# Reading minibinder mutations against a Burkholderia Cro/Cl family regulator

The target is a Cro/Cl family transcriptional regulator from Burkholderia.

Target sequence: MEKLKVFLNSLTTAKQREFAQRVGTSVNYLRKAICRKQQLGAGFCIAIERESGGAVRCEDLQPSVDWAFLRTGPARGTQPALLAEGRR

Starting binder: SPEAELQRKKARVEKIKNQLLGMEQGQIEEVKADLAASSDGEDKKELRRIIKNLKRLIEEIKAAFAAIQAALN

Predicted starting complex, target first:
Amino acid sequence: MEKLKVFLNSLTTAKQREFAQRVGTSVNYLRKAICRKQQLGAGFCIAIERESGGAVRCEDLQPSVDWAFLRTGPARGTQPALLAEGRR
Amino acid sequence: SPEAELQRKKARVEKIKNQLLGMEQGQIEEVKADLAASSDGEDKKELRRIIKNLKRLIEEIKAAFAAIQAALN
């Protein structure tokens, strides 16, 4: 959660709001999660990594999940949409 | 054996899926608790939107893992 706090603090207030909206949450909720040291669900972890351009990674937010296994694709020819693939 | 390796891989994928879905469900319950405790209309609106987004993310996780399991066969 510390990397998320630093990243969020590096943005202007307007950019913080835009970031939170793209993740599907709010700045207020992110601040509460940081304060509570709350582990985020996988959907938010993936969205935060994507919207931060990789500055905050899923491993930073939820270290208990085997992200390395998911990133390599458990089955050849499938790339999980779960991880940041630069969606436009 | 190749069959045993496949079954272990399928089980590992299923374990990770259940872990992710459990975390999403738990996060929804936390947001619902915040919603019930809120007395501010704008805060309530934001929290309801977050719950809707989390429910959508659950369906996306289910679909992604269904595709992974299908590909393992």
């Amino acid at each position: 959660m510390e990397k998320l706090k630093v990243f969020l603090n590096s943005l202007t207030t307007a950019k913080q709001r835009e970031f939170a909206q793209r993740v599907g949450t709010s700045v207020n909720y992110l601040r509460k999660a940081i304060c509570r040291k709350q582990q985020l669900g996988a959907g938010f972890c993936i969205a935060i990594e994507r919207e931060s351009g990789g500055a905050v990674r899923c491993e930073d937010l939820q270290p208990s999940v085997d992200w390395a296994f998911l990133r390599t694709g458990p089955a050849r020819g499938t790339q999980p949409a779960l991880l940041a693939e630069g969606r436009r | 054996s190749p069959e045993a390796e496949l079954q272990r891989k399928k089980a590992r994928v299923e374990k990770i899926k259940n872990q992710l879905l459990g975390m999403e469900q738990g996060q929804i319950e936390e947001v619902k608790a915040d919603l019930a405790a809120s007395s501010d209309g704008e805060d309530k609106k934001e929290l309801r939107r977050i719950i809707k987004n989390l429910k959508r993310l659950i369906e996306e996780i289910k679909a992604a893992f269904a595709a992974i399991q299908a590909a393992l066969n």

All structures and binding changes described here are computational predictions, and none has been confirmed by measurement.

## K9N

Binder K9, in helix 1, rests against target P74 and hydrogen bonds to its backbone. Our model estimates that K9N leaves binding about the same, so the starting design remains the incumbent, the best so far. N9 loses the hydrogen bond but touches target F69 and P74, which suggests that the bond is dispensable.

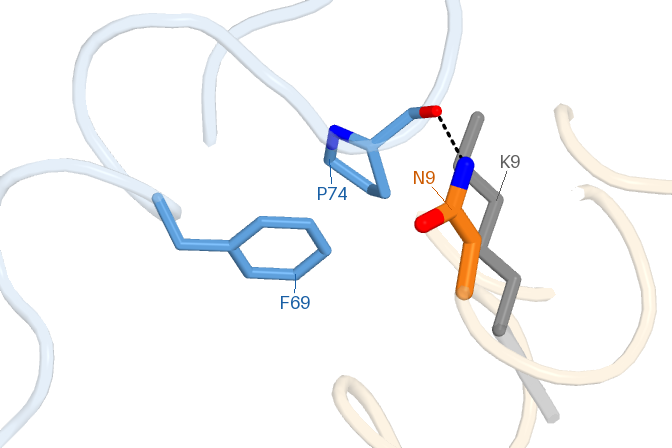
K9N beside target F69 and P74, with the old side chain gray, the new one orange and target residues blue. Dashes in these pictures mark polar contacts in a single prediction; the text counts only contacts that most of the models share.

## Q27M and E46K

In helix 1, binder Q27 hydrogen bonds to target Y29 and the G41 backbone while touching F44. Binder E46, in helix 2, lies against target S26. The predicted effect of the pair is unfavorable.

M27 meets target Y29, L40 and F44 without those hydrogen bonds, and K46 only grazes S26. Binder R49 also loses its bonds to the target. Hydrophobic contact is probably a poor substitute for glutamine's amide, though either mutation could be responsible.

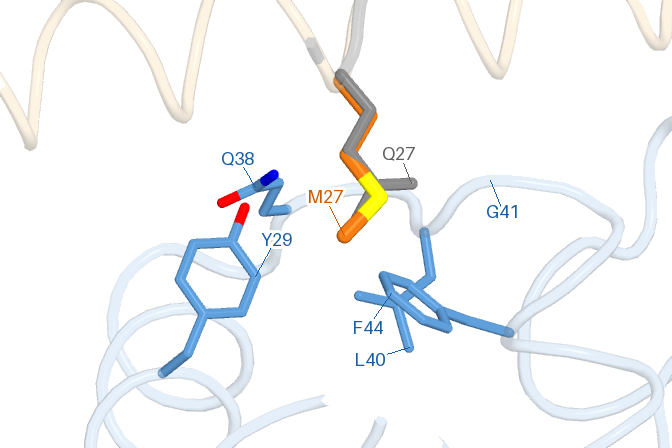
Q27M among target Y29, L40, G41 and F44.

## L72M

Binder L72, at the end of helix 2, contacts target A75. The modelled complex with L72M is likely about as tight as the incumbent's. Methionine leans on target P74 instead, apparently an even trade of hydrophobic contacts along the same loop.

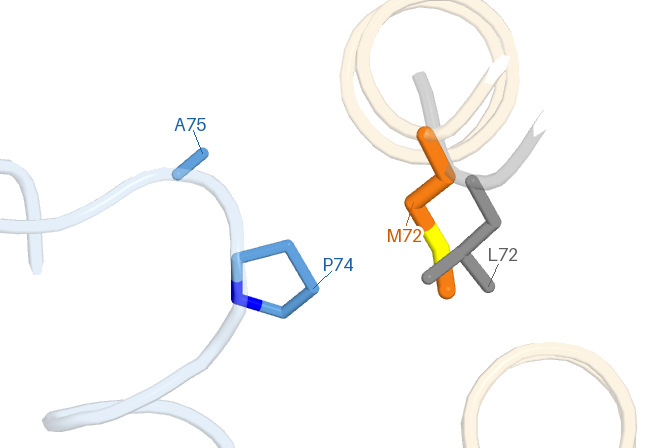
L72M next to target P74 and A75.

## R49S

From helix 2, binder R49 hydrogen bonds to target Q21 and the T25 backbone. With R49S, predicted affinity is neither gained nor lost. Serine makes no lasting target contact, while binder E46 picks up a hydrogen bond to target S26. The arginine's bonds may be worth little, as is common when a flexible side chain competes with water.

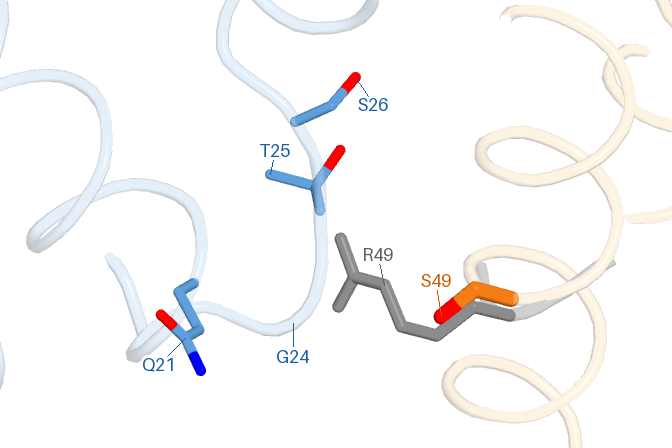
R49S near target Q21, T25 and S26.

## A67Q

Binder A67 sits in helix 2 with no consistent target partner. For the candidate carrying A67Q, computed association is on par with the incumbent. The longer side chain just brushes target A81, probably too lightly to matter.

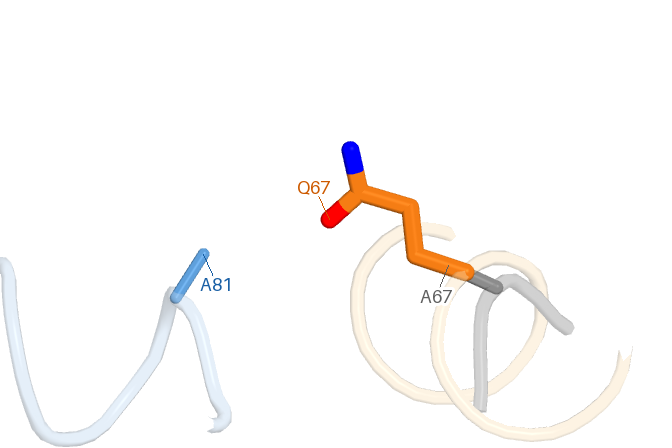
A67Q and target A81.

## M23V

Binder M23, in helix 1, lies across target G41, Q62 and V65. Our model estimates that M23V diminishes binding. Valine keeps G41 and Q62 but no longer reaches V65, and binder Q19 loses its hydrogen bonds to target S64. Spanning these loop residues seems to take more length than a short, branched side chain offers.

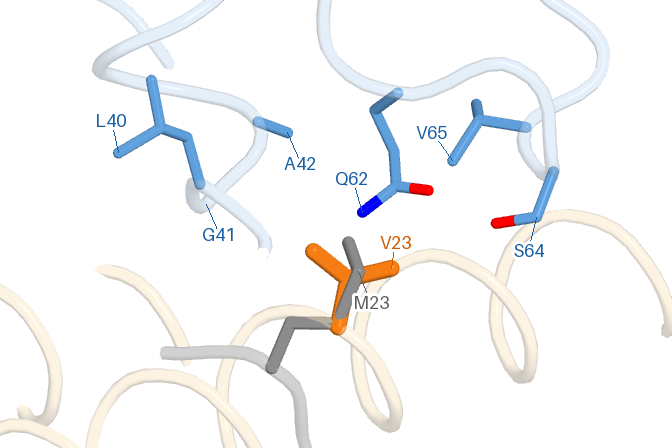
M23V with target G41, Q62, S64 and V65.

## E24N

Binder E24, in helix 1, touches target G41 and hydrogen bonds to the backbone of A42 and G43, where a target helix begins. E24N has no appreciable predicted effect. Asparagine gives up the G41 contact but preserves the backbone bonds, so this site appears to need a hydrogen bond acceptor more than a negative charge.

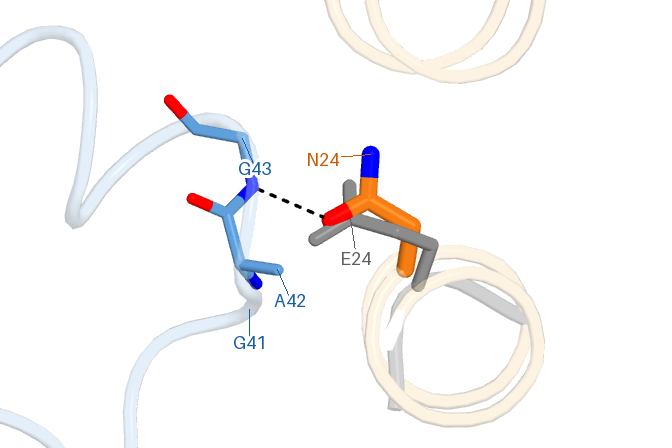
E24N at target G41, A42 and G43.

## E46N and I50Q

Binder E46 contacts target S26, and its helix 2 neighbor I50 nestles against target T25, Y29 and F44. With both mutations, the modelled complex is likely looser than the incumbent's.

N46 has no persistent contact, Q50 retains only T25, and binder R49 and N53 lose their hydrogen bonds to the target. Putting a polar amide beside aromatic rings is a plausible cause, although the pair does not isolate it.

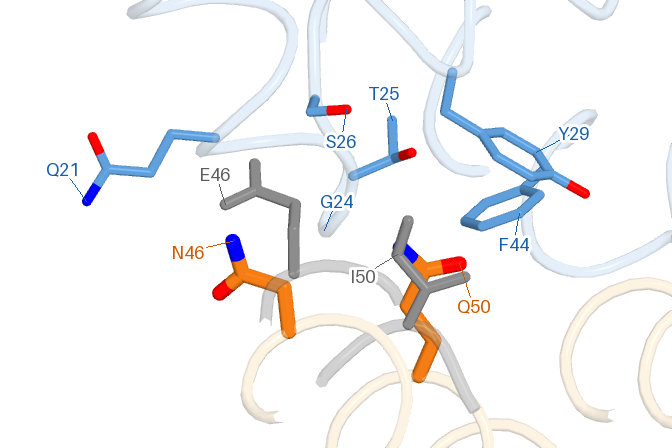
I50Q and E46N facing target T25, S26, Y29 and F44.

## E24F and Q27K

Between them, binder E24 and Q27 hydrogen bond to the target backbone from G41 through G43, and Q27 also bonds to target Y29. As a result of these mutations, a great deal of predicted affinity is lost.

The candidate cannot be placed reliably on the target, so its contacts are unknown. Neither new side chain can accept a conventional hydrogen bond, which may explain the loss, but their shares cannot be separated.

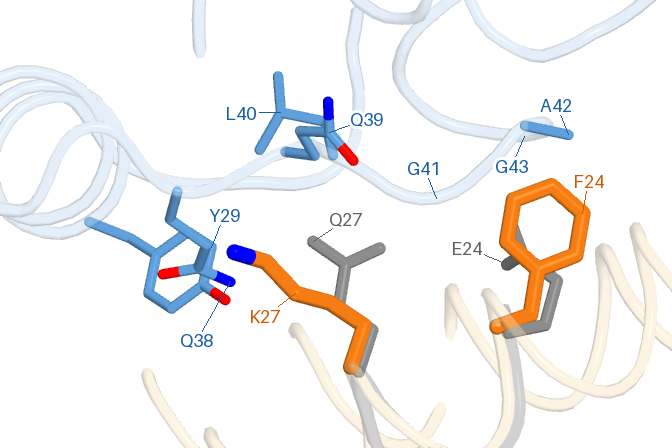
Q27K and E24F laid onto the earlier design's pose, near target Y29, G41, A42 and G43.

## R49N and L57M

Binder R49 bonds to target Q21 and T25, while L57, further along helix 2, sits against target G43 and F44. For this candidate, computed association is favored over the incumbent, and both mutations are carried forward.

N49 has no regular target partner, M57 keeps G43 and F44, and binder E46 gains a hydrogen bond to target S26. R49S produced that same bond without a benefit, which hints that flexible methionine fits this patch better. Still, L57M is not tested alone.

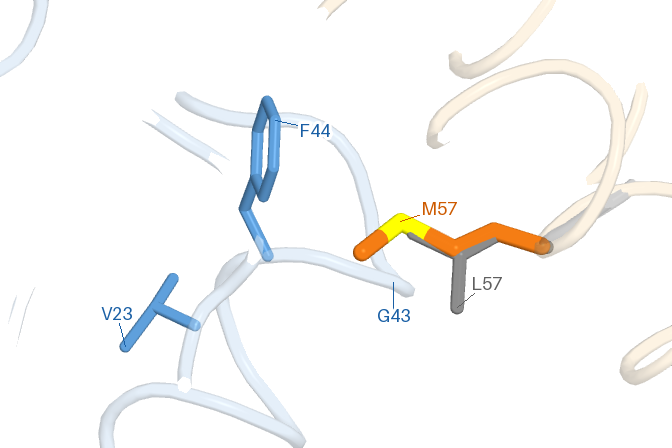
L57M beside target V23, G43 and F44.

## K9T and I68L

In the new incumbent, binder K9 and I68 touch target P74 from different helices. The complex bearing K9T and I68L is predicted to be about as tight, so neither is kept. T9 stays on P74 and L68 moves to target A75. New contacts with target T78 and L82 may offset those lost by binder V13 and F65.

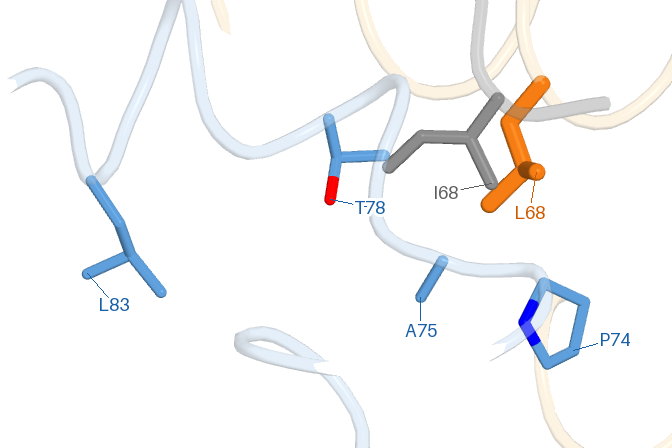
I68L near target P74, A75 and T78.

## E30Q

Binder E30, in helix 1, hydrogen bonds to target Q38. Our model estimates that E30Q boosts binding, and the mutation joins the incumbent.

Q30 lies against target R36 instead. Binder Q27 and D34 gain hydrogen bonds to target Y29, and binder E24 gains contact with target A42. Removing an acid near an arginine is no obvious electrostatic gain, so the benefit may come from these neighbors settling into better positions.

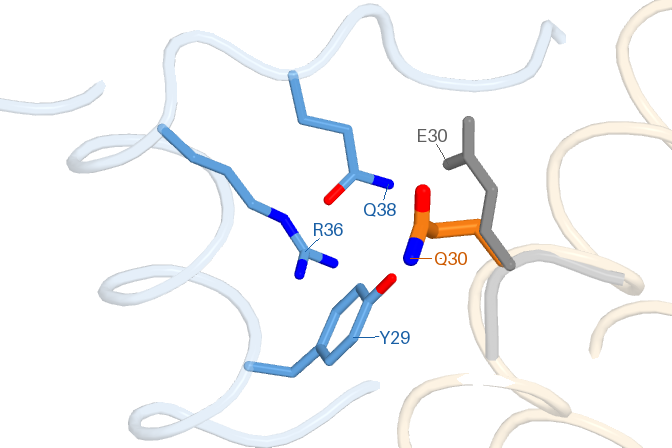
E30Q with target Y29, R36 and Q38.

## Q27N

Binder Q27 bonds to target Y29 and the G41 backbone and contacts F44. Q27N keeps the amide but shortens the side chain by one carbon. The predicted effect is unfavorable. N27 bonds to target Q38 and the Q39 backbone instead, suggesting that the amide needs glutamine's reach to find its more useful partners.

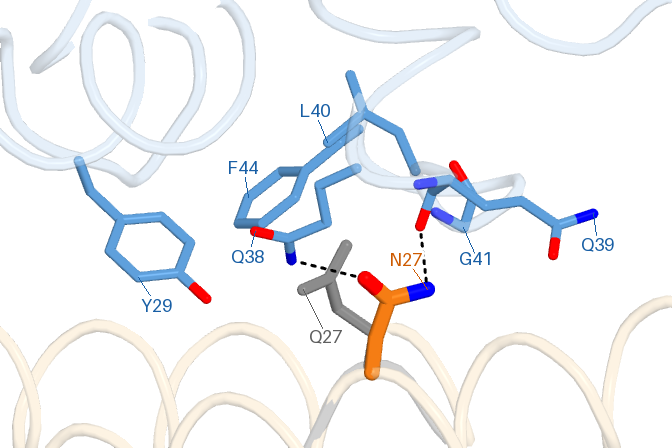
Q27N among target Y29, Q38, Q39, G41 and F44.

## V31M and A64F

Binder V31, in helix 1, touches target Y29, and binder A64, in helix 2, touches target L82. With both enlarged, the modelled complex is likely looser than the incumbent's.

Each keeps its partner, and F64 adds target P80. However, binder D34 loses its bond to target Y29, binder L47 leaves that ring, and binder Q30 leaves target R36. The losses cluster near position 31, so crowding by methionine is plausible, though A64F may contribute.

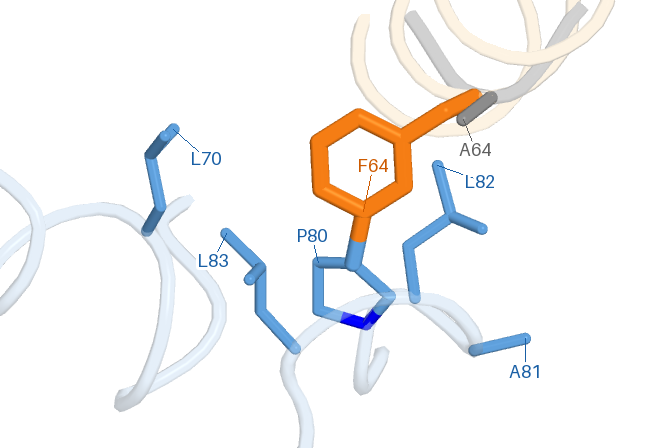
A64F alongside target L70, P80 and L82.

## E24K

Binder E24 contacts target G41 and A42 and bonds to the backbone of A42 and G43. As a result of E24K, predicted affinity falls sharply, and no dependable bound arrangement emerges. The start of a helix exposes backbone NH groups and carries a partial positive charge. Lysine, positive and unable to accept their hydrogen bonds, is probably mismatched on both counts.

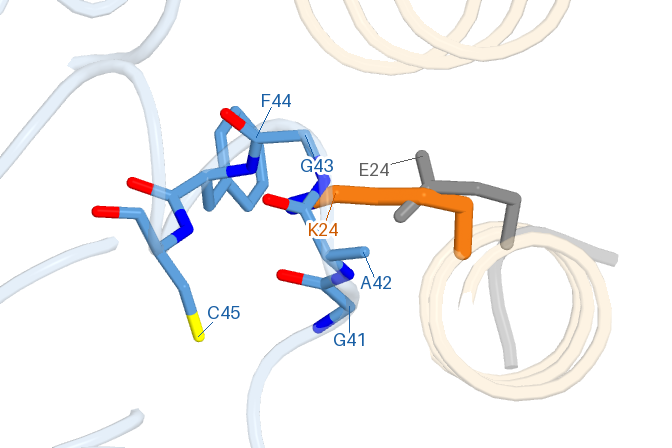
E24K laid onto the earlier design's pose, by target G41, A42 and G43.

## R12I

Binder R12, in helix 1, forms a salt bridge with target D66 and leans on F69. For the R12I candidate, computed association is on par with the incumbent, so arginine stays. Isoleucine keeps the F69 contact without the salt bridge, which suggests that covering the ring matters more than pairing the charges.

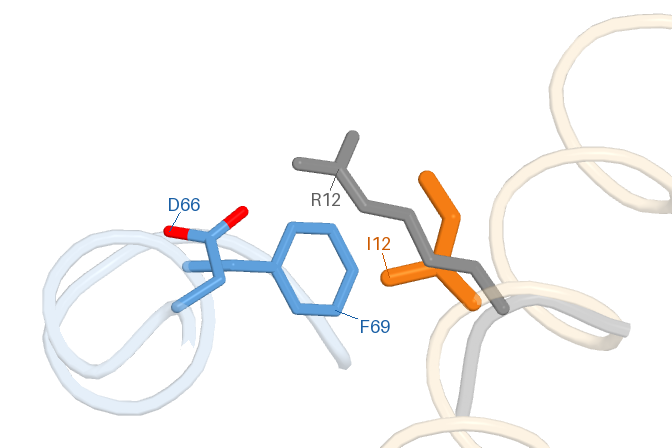
R12I next to target D66 and F69.

## L20I and Q30K

In helix 1, binder L20 contacts target A42 and V65, and binder Q30 contacts target R36. Our model estimates that the pair leaves binding essentially unchanged, and neither is adopted.

I20 keeps the same partners, as might be expected of a similar hydrophobic residue. K30 moves to target Q38, and binder D34 loses its bond to target Y29. That bond alone is therefore unlikely to explain the E30Q result.

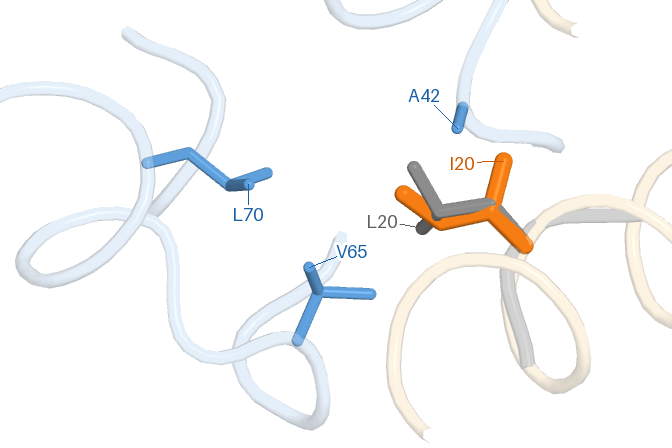
L20I with target A42, V65 and L70.

## I50M and I61P

Binder I50 sits against target T25, Y29 and F44, whereas I61, also in helix 2, only skims target A42 and G43. The predicted effect of this pair is strongly unfavorable.

M50 keeps its partners and P61 makes no sustained contact, but the binder shifts, separating its N53 from target G24 and its M57 from target F44. Proline lacks the backbone NH a helix relies on, so distortion of helix 2 is the likelier cause, though I50M cannot be cleared.

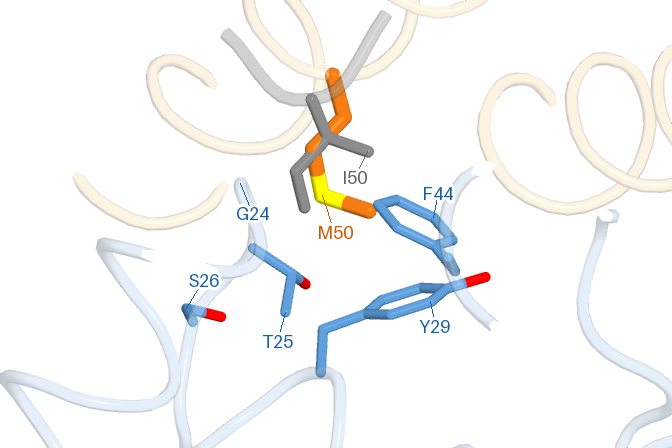
I50M facing target T25, Y29 and F44.

## E24Q

Binder E24 bonds to the backbone of target A42 and G43, and E24Q swaps its acid for an amide of the same length. The modelled complex is likely tighter than the incumbent's, so the mutation is kept.

Q24 preserves those bonds while losing its other contacts with target G41 and A42. Binder L20 gains target W67, and binder Q27 settles against G41. A neutral acceptor may cost less to bury than a charged one, and since E24N made no difference in the starting design, length may matter too.

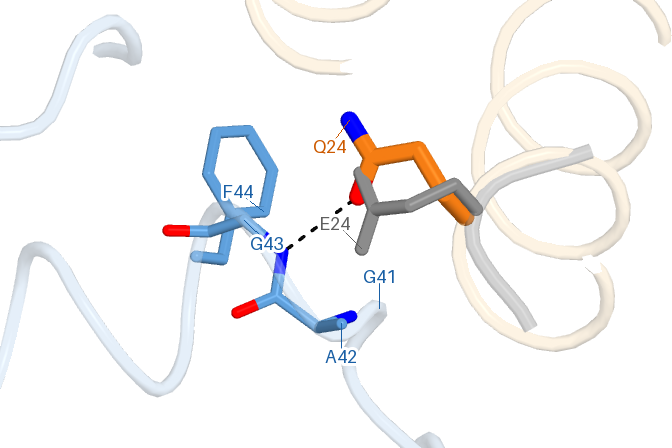
E24Q at target G41, A42, G43 and F44.

## The resulting design and what the target wants

The best design overall carries E24Q, E30Q, R49N and L57M, and is predicted to bind far better than the start.

Final binder: SPEAELQRKKARVEKIKNQLLGMQQGQIEQVKADLAASSDGEDKKELRNIIKNLKRMIEEIKAAFAAIQAALN

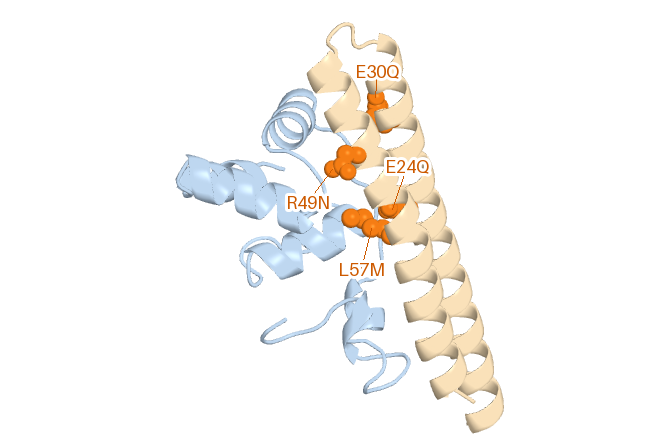
The whole final complex, with the target pale blue, the binder pale orange and side chains that differ from the start as orange spheres.

The predictions favor glutamine at binder positions 24 and 27. Position 24 appears to need an acceptor for the backbone of target A42 and G43, while position 27 needs an amide long enough to reach target Y29 and G41. Nearby, position 30 fares better with glutamine than glutamate.

Around this polar center, the predictions favor hydrophobic side chains: a long one at binder position 23 to reach target V65, leucine or isoleucine at 20, and isoleucine at 50 against target Y29 and F44. Methionine at 57, over target G43 and F44, is favored in combination with R49N. Binder positions 9, 12, 49, 67, 68 and 72 tolerate the substitutions tried, even where a hydrogen bond or salt bridge disappears.

The predictions argue most directly against lysine at binder position 24 and shorter side chains at 23 or 27. Paired mutations also warn, less certainly, against phenylalanine at 24, methionine or lysine at 27, a polar residue at 50, added bulk at 31 and 64, and proline within helix 2.